Scientist: The target is an N-acetyltransferase from Bacillaceae, with this sequence: MEDINVYVDFSLDMEEGTSLFNVHAKCIIYPKGSDQAINIGQASIYLFNPVKSSYSEVCDDAVSISLDLYHALTNLESLCDIEYMRGLVATAHFINMKEEWRGKGLRQAFVEKMMQQLAILNVELIMLITNDHMEIDFYNRLGFVNLENKTDITLMYKYVVDKQETLYC

The starting minibinder is: SSEVEKLFEEVMNADPEEIADAFLQFLYEADRQAKDMEQYMIVQKYTREFRKLKKEAKKGDSKSQKELQKELKALAKQALKELNQ

This is the structural model for those sequences.
């Protein structure tokens, strides 16, 4: 394993005309012996606050963003009771590593760092959309669980804080 | 390309609702097909412009149906050109 640390920069904007926020994440490294930042990947993550926003409004708004996002959000109902959530829900819509930086373990570091930063923002649940079934094993190893659904996309989820572990504190 | 021009000609006289529905389906497909961040950001740019145009149309009758049709066609043509590069 190389000793390259991964840094993640978030840029948060309101998705105008909707009740969702978009987080644009940039994966940055500093090669050994260099102060020059290199952008090696990016992600787009949608956030909503179930305490402040109507779930039905959020789902309706997703129609104007992406069909796959809409399906992810509507399937959230089968996973949990939205009324009892107190933190943010994140949906990772697009995660991409630049081609020359793939296959080096850096995607895992990127995802792990993003999850750490989302946890600081009080994200309780991360949904993930993938159309590549070969990525399922990768995300399973990061603690994501498959969410069965009737659509043509693959959905996965992870609670940022393990609710079962907190019951024993 | 002539394929893009043919598609545009087929929707030239459609009413604005039909053009909007076709363009939304095009954006959904482009979203799913995006292979890198550059393509993804182009799709999101046009999705946001489309949402803005629909919002303006709902603010009462600030635009005629003919003006809205022209704007939708222009947006779709620009998106097809940029995403086919």
């Amino acid at each position: 394993m190389e000793d390259i640390n991964v840094y993640v920069d978030f840029s948060l904007d309101m998705e105008e005309g909707t009740s969702l926020f978009n987080v644009h994440a940039k994966c940055i490294i500093y090669p050994k012996g260099s102060d020059q930042a290199i952008n090696i990947g990016q992600a787009s993550i949608y956030l909503f606050n179930p305490v402040k926003s109507s779930y039905s409004e959020v789902c309706d708004d997703a129609v104007s963003i992406s069909l796959d996002l809409y399906h992810a959000l509507t399937n959230l109902e089968s996973l949990c009771d939205i009324e009892y959530m107190r933190g943010l829900v994140a949906t990772a819509h697009f995660i991409n590593m630049k081609e020359e930086w793939r296959g080096k373990g850096l995607r895992q570091a990127f995802v792990e760092k993003m999850m750490q930063q989302l946890a600081i923002l009080n994200v309780e649940l991360i949904m993930l959309i993938t159309n590549d079934h070969m990525e399922i094993d990768f995300y399973n190893r990061l603690g994501f669980v498959n969410l069965e659904n009737k659509t043509d996309i693959t959905l996965m989820y992870k609670y940022v804080v393990d609710k079962q572990e907190t019951l024993y504190c | 390309s002539s394929e893009v021009e043919k598609l545009f000609e087929e929707v030239m006289n459609a009413d604005p609702e039909e053009i909007a529905d076709a363009f939304l389906q095009f954006l959904y497909e482009a979203d799913r097909q995006a292979k890198d961040m550059e393509q993804y950001m182009i799709v999101q740019k046009y999705t946001r412009e489309f949402r803005k145009l629909k919002k303006e149309a709902k603010k009462g009758d600030s635009k005629s149906q003919k003006e809205l049709q022209k704007e939708l066609k222009a947006l779709a043509k620009q998106a097809l050109k940029e995403l086919n590069q």

All structures here are computed, and every effect on binding is inferred from those models rather than measured.

What does the binder substitution G60A do?

Colleague: It is predicted to bind much more weakly. G60 sits in a loop with no lasting target contact, and the alanine variant cannot be placed reliably. The contacts don't explain this, though the loop may need a backbone shape that glycine adopts more easily.

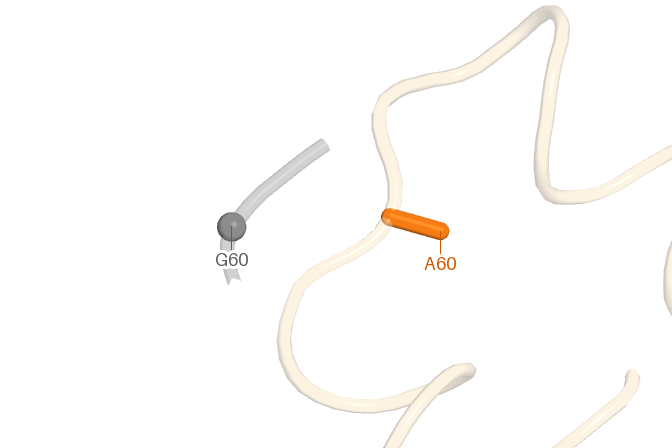
G60A overlaid on the earlier pose, with the old side chain gray, the new orange, and no target residue (blue in these close-ups) near enough to draw. The close-ups each come from a single predicted structure, whose polar contacts are dashed; the description keeps to bonds found in a majority of the models.

Scientist: What about Y28Q in helix 2 with Y40K in helix 3?

Colleague: Predicted binding is much weaker. Glutamine keeps Y28's hydrogen bond to the target's V63 backbone and its contact with L67, but loses S66. Lysine still touches target F94 but gives up Y40's packing and hydrogen bonds with S44 and H93. Binder R32 also loses its salt bridge to target D152. Removing either ring could be responsible.

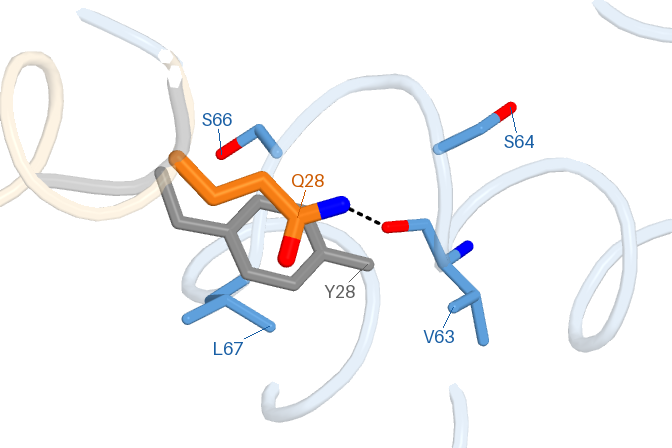
Y28Q beside target V63, S64, S66 and L67.

Scientist: And T47V, in helix 3?

Colleague: That variant is predicted to bind far more weakly. Valine resembles threonine with a methyl replacing the hydroxyl, and both rest against target I65, so the contacts offer no explanation.

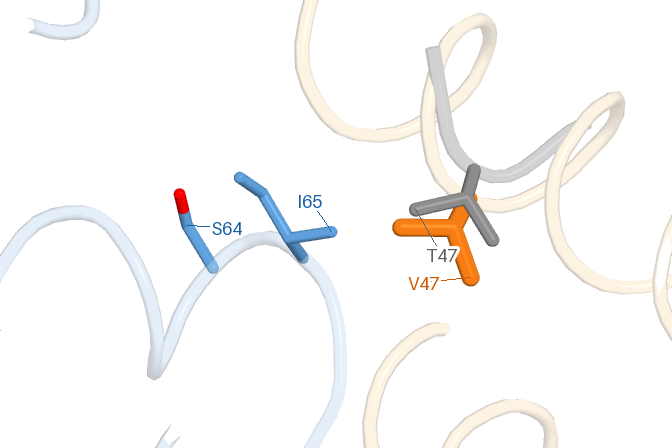
T47V beside target S64 and I65.

Scientist: How does K35M fare, in the loop between helices 2 and 3?

Colleague: Much weaker binding is predicted, with no dependable placement. K35 hydrogen-bonds to target N96 through its backbone, which methionine could also do, so the cause is unclear.

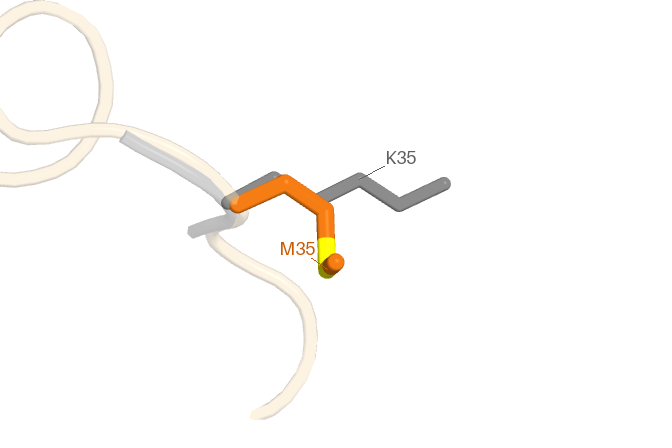
K35M overlaid on the earlier pose, with no target residue near enough to draw.

Scientist: What happens with Y28W?

Colleague: It is predicted to bind more tightly and becomes the baseline. Tryptophan keeps the hydrogen bond to the target's V63 backbone and the packing against S66 and L67. Binder L24 now reaches V63, although binder K35 and T47 lose their hold on target N96 and I65. The larger ring plausibly covers this partly nonpolar patch better while still offering a hydrogen-bond donor.

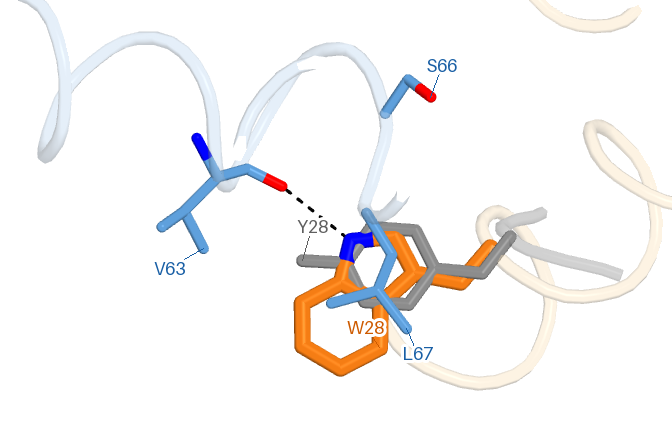
Y28W beside target V63, S66 and L67.

Scientist: On that baseline, what does Q44M do in helix 3?

Colleague: Predicted binding weakens sharply, and the pose becomes uncertain. Binder Q44 hydrogen-bonds to target Y46. Methionine has no amide to do the same, which may account for the loss.

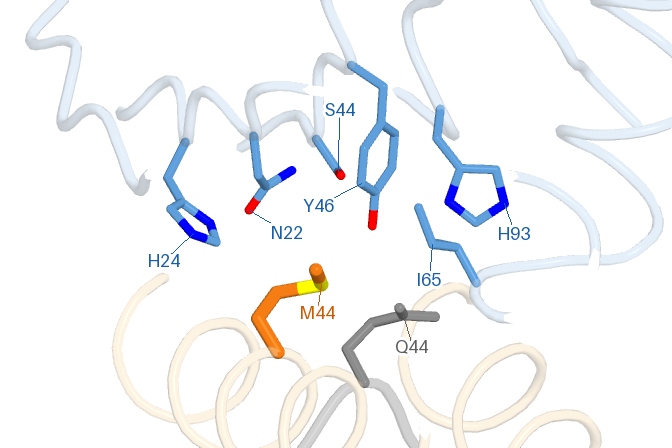
Q44M with nearby target residues including S44, Y46, I65 and H93.

Scientist: And D36T, in the loop before helix 3?

Colleague: It is predicted to bind about as tightly, so the baseline stays. Both side chains only graze target F94 and N96, suggesting that the negative charge contributes little here.

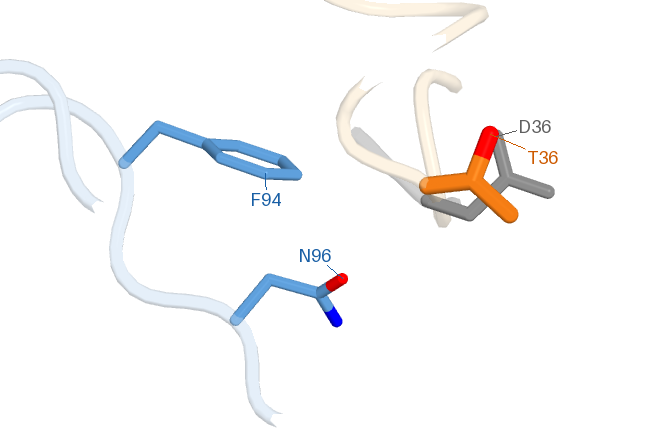
D36T beside target F94 and N96.

Scientist: What about Y40F with Q44R?

Colleague: The pair is predicted to bind much more weakly, with no trustworthy pose. Phenylalanine lacks the hydroxyl with which Y40 can hydrogen-bond to target S44 and H93. Arginine puts a longer, charged group where glutamine bonds to target Y46. Their effects cannot be separated.

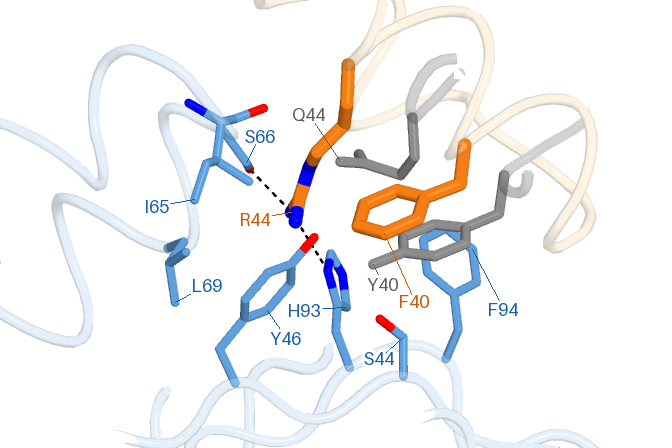
Y40F and Q44R with target residues including S44, Y46, H93 and F94.

Scientist: And Y40Q with R51A, both in helix 3?

Colleague: Far weaker binding is predicted, and the binder's position is unresolved. Glutamine removes the ring lying against target S44, H93 and F94. Alanine cannot reproduce R51's salt bridge to target E15, its hydrogen bonds to S64 and the E16 backbone, or its reach to T18. Either loss could matter.

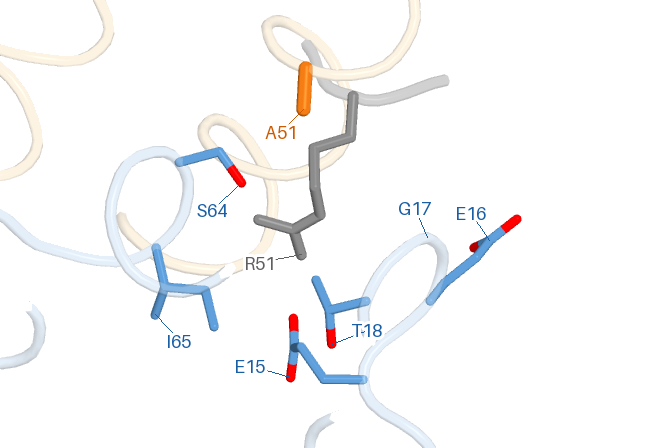
R51A overlaid on the earlier pose, near target E15, E16, T18 and S64.

Scientist: What does T47Y do?

Colleague: It is predicted to bind much more weakly, without a convincing pose. In this baseline T47 only brushes target S64 and I65. Tyrosine might crowd them, but bulk cannot explain valine's result, so the preference for threonine remains unexplained.

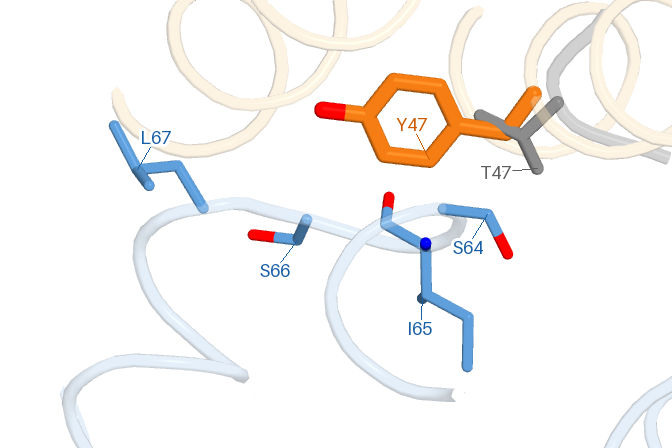
T47Y overlaid on the earlier pose, near target S64, I65, S66 and L67.

Scientist: How about Q33A in helix 2 with M37W in helix 3?

Colleague: This variant is predicted to bind more tightly, and both substitutions enter the baseline. Position 33 has no persistent target contact before or after. Tryptophan keeps methionine's packing against target Q42, A43 and F94, extends it to H24 and S44, and hydrogen-bonds to Q42. A broad ring with an NH group seems suited to this strand surface, though no variant separates its effect from Q33A.

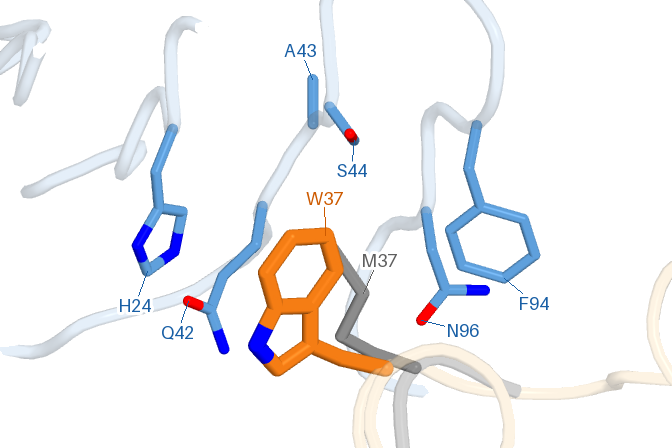
M37W beside target H24, Q42, A43, S44 and F94.

Scientist: From there, what does A34V do, in the loop after helix 2?

Colleague: Predicted binding is essentially unchanged, and the baseline keeps alanine. Valine turns a glancing contact with target F94 into closer packing, without evident benefit.

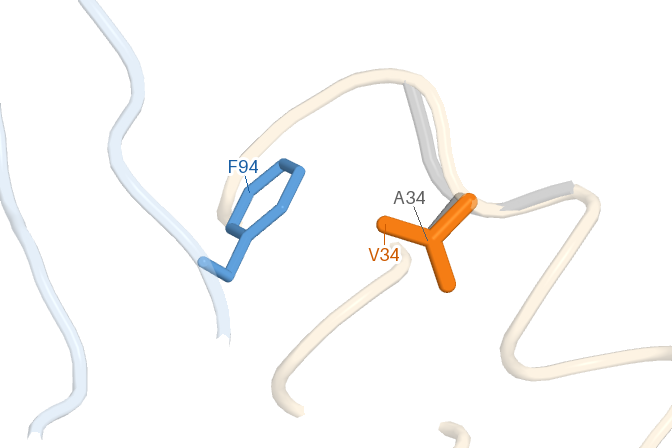
A34V beside target F94.

Scientist: And R32Q in helix 2 with D36M in the loop?

Colleague: Together they are predicted to bind far more weakly, leaving the pose in doubt. Neutral glutamine cannot form R32's salt bridges to target D68 and D152, whereas D36 only skims target F94 and N96. The lost positive charge is the likelier cause, but methionine's role is untested on its own.

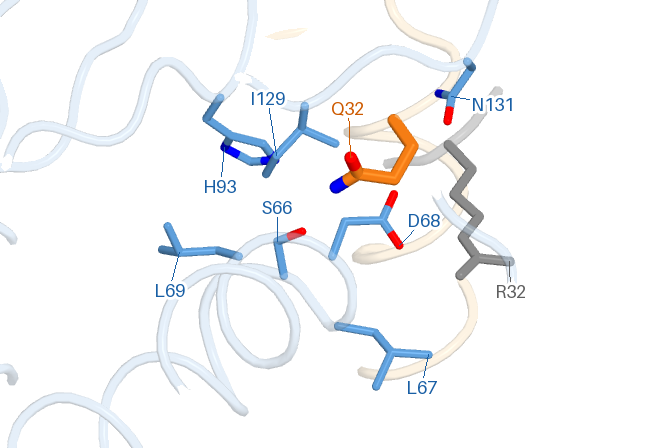
R32Q overlaid on the earlier pose, near target residues including S66, D68 and H93.

Scientist: What if A34V comes with K35N?

Colleague: Binding is predicted to be much weaker. Valine again lies against target F94. Asparagine keeps position 35's backbone hydrogen bond to target N96 and adds another to R102, but binder R51 loses its T18 contact and S64 hydrogen bonds. Since A34V alone changes little, K35N or the combination is implicated, perhaps by shifting how the binder sits.

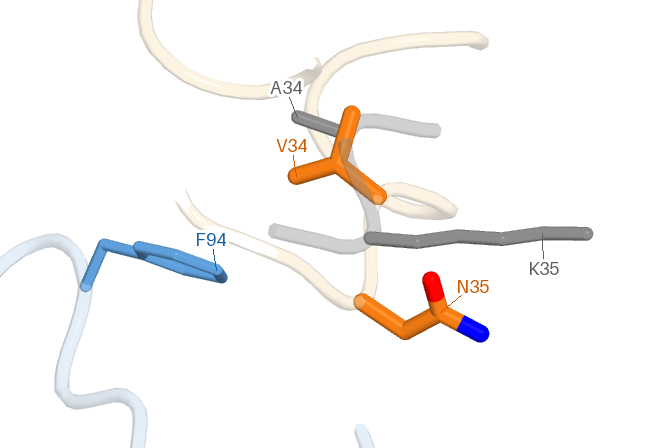
K35N and A34V, with target F94.

Scientist: What about A34L with R48N in helix 3?

Colleague: The prediction is much weaker binding, with no reliable arrangement. Leucine adds bulk where alanine just reaches target F94, and asparagine removes the charge behind R48's salt bridge to target E15. Either or both could contribute.

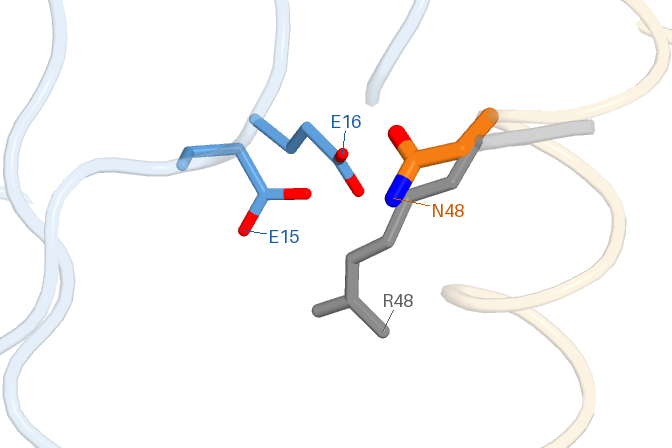
R48N overlaid on the earlier pose, near target E15 and E16.

Scientist: And A34G?

Colleague: It is predicted to bind far more weakly, and its placement is uncertain. Alanine's faint contact with target F94 hardly explains that. Glycine may make the loop too flexible.

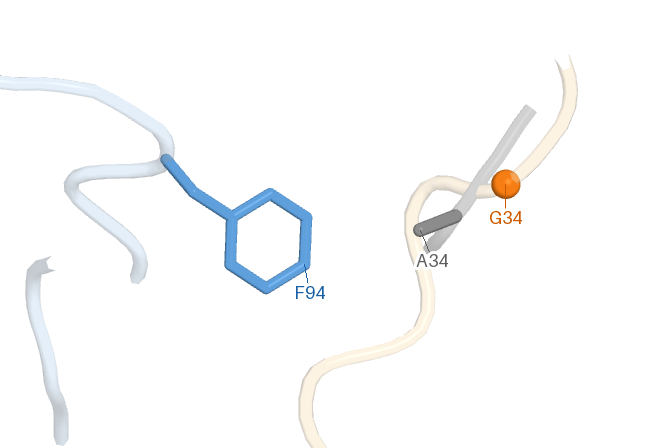
A34G beside target F94.

Scientist: What does Y40T do?

Colleague: This one is predicted to bind more weakly. Threonine still touches target F94 but loses the packing and hydrogen bonds with S44 and H93, probably because it is too short. Binder D31 and Q44 pick up contacts, while W28 loses target S66 and R32 loses its packing against D68.

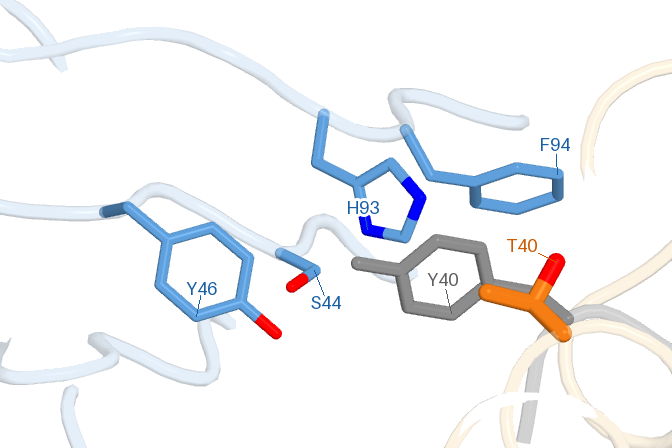
Y40T beside target S44, Y46, H93 and F94.

Scientist: And A34Y?

Colleague: Much weaker binding is predicted, with no settled pose. A large ring may not fit where alanine grazes target F94. With glycine also disfavored and valine tolerated, the position seems to suit a small side chain.

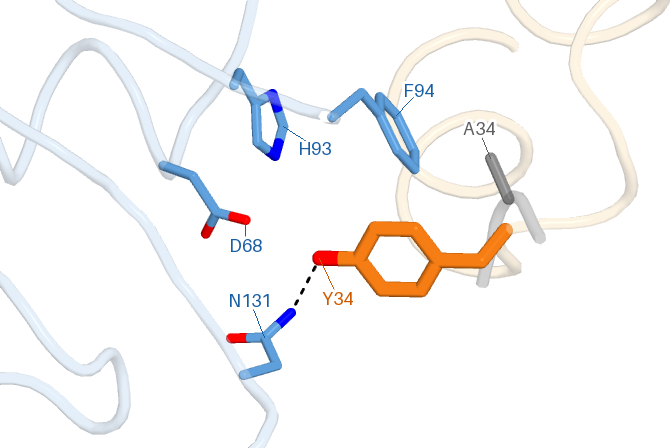
A34Y beside target D68, H93, F94 and N131.

Scientist: Which design is best overall?

Colleague: The one carrying Y28W, Q33A and M37W. It has a confidently modelled interface and is predicted to bind more tightly than the start.

Its sequence is: SSEVEKLFEEVMNADPEEIADAFLQFLWEADRAAKDWEQYMIVQKYTREFRKLKKEAKKGDSKSQKELQKELKALAKQALKELNQ

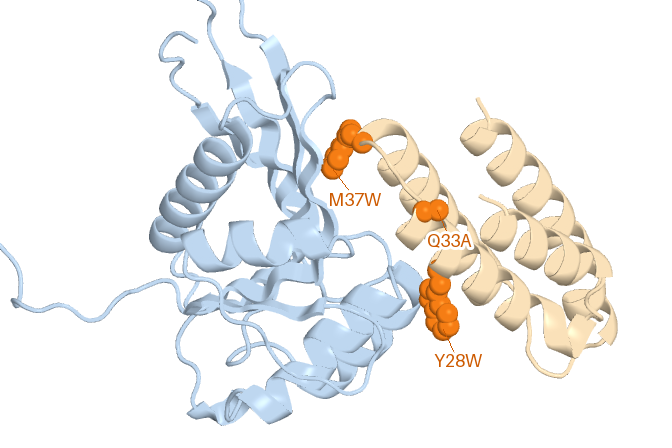
The final complex, with the target pale blue, the binder pale orange, and side chains that differ from the start as orange spheres.

Scientist: What does this target want from a binder?

Colleague: The predictions favor large aromatic side chains that also hydrogen-bond. Binder W28 covers the target's V63, S66 and L67, with L24 alongside. Binder W37, introduced together with A33, spans target H24, Q42 to S44 and F94, and binder Y40 engages target S44, H93 and F94.

Around those rings, the models favor keeping positive charges opposite the target's acidic residues: binder R32 against D68 and D152, and R48 and R51 against E15. These arginines are replaced only alongside other substitutions, so their individual importance is uncertain. Binder D31 supplies hydrogen bonds to target S66 and H93, despite lying near the like-charged D68.

The predictions also favor retaining binder K35, Q44, T47 and G60, even where contacts give little reason, and alanine or valine at 34. They argue against glycine or a large ring at 34, shortening Y40, and swapping the polar side chains at 35, 44 and 47 for nonpolar ones.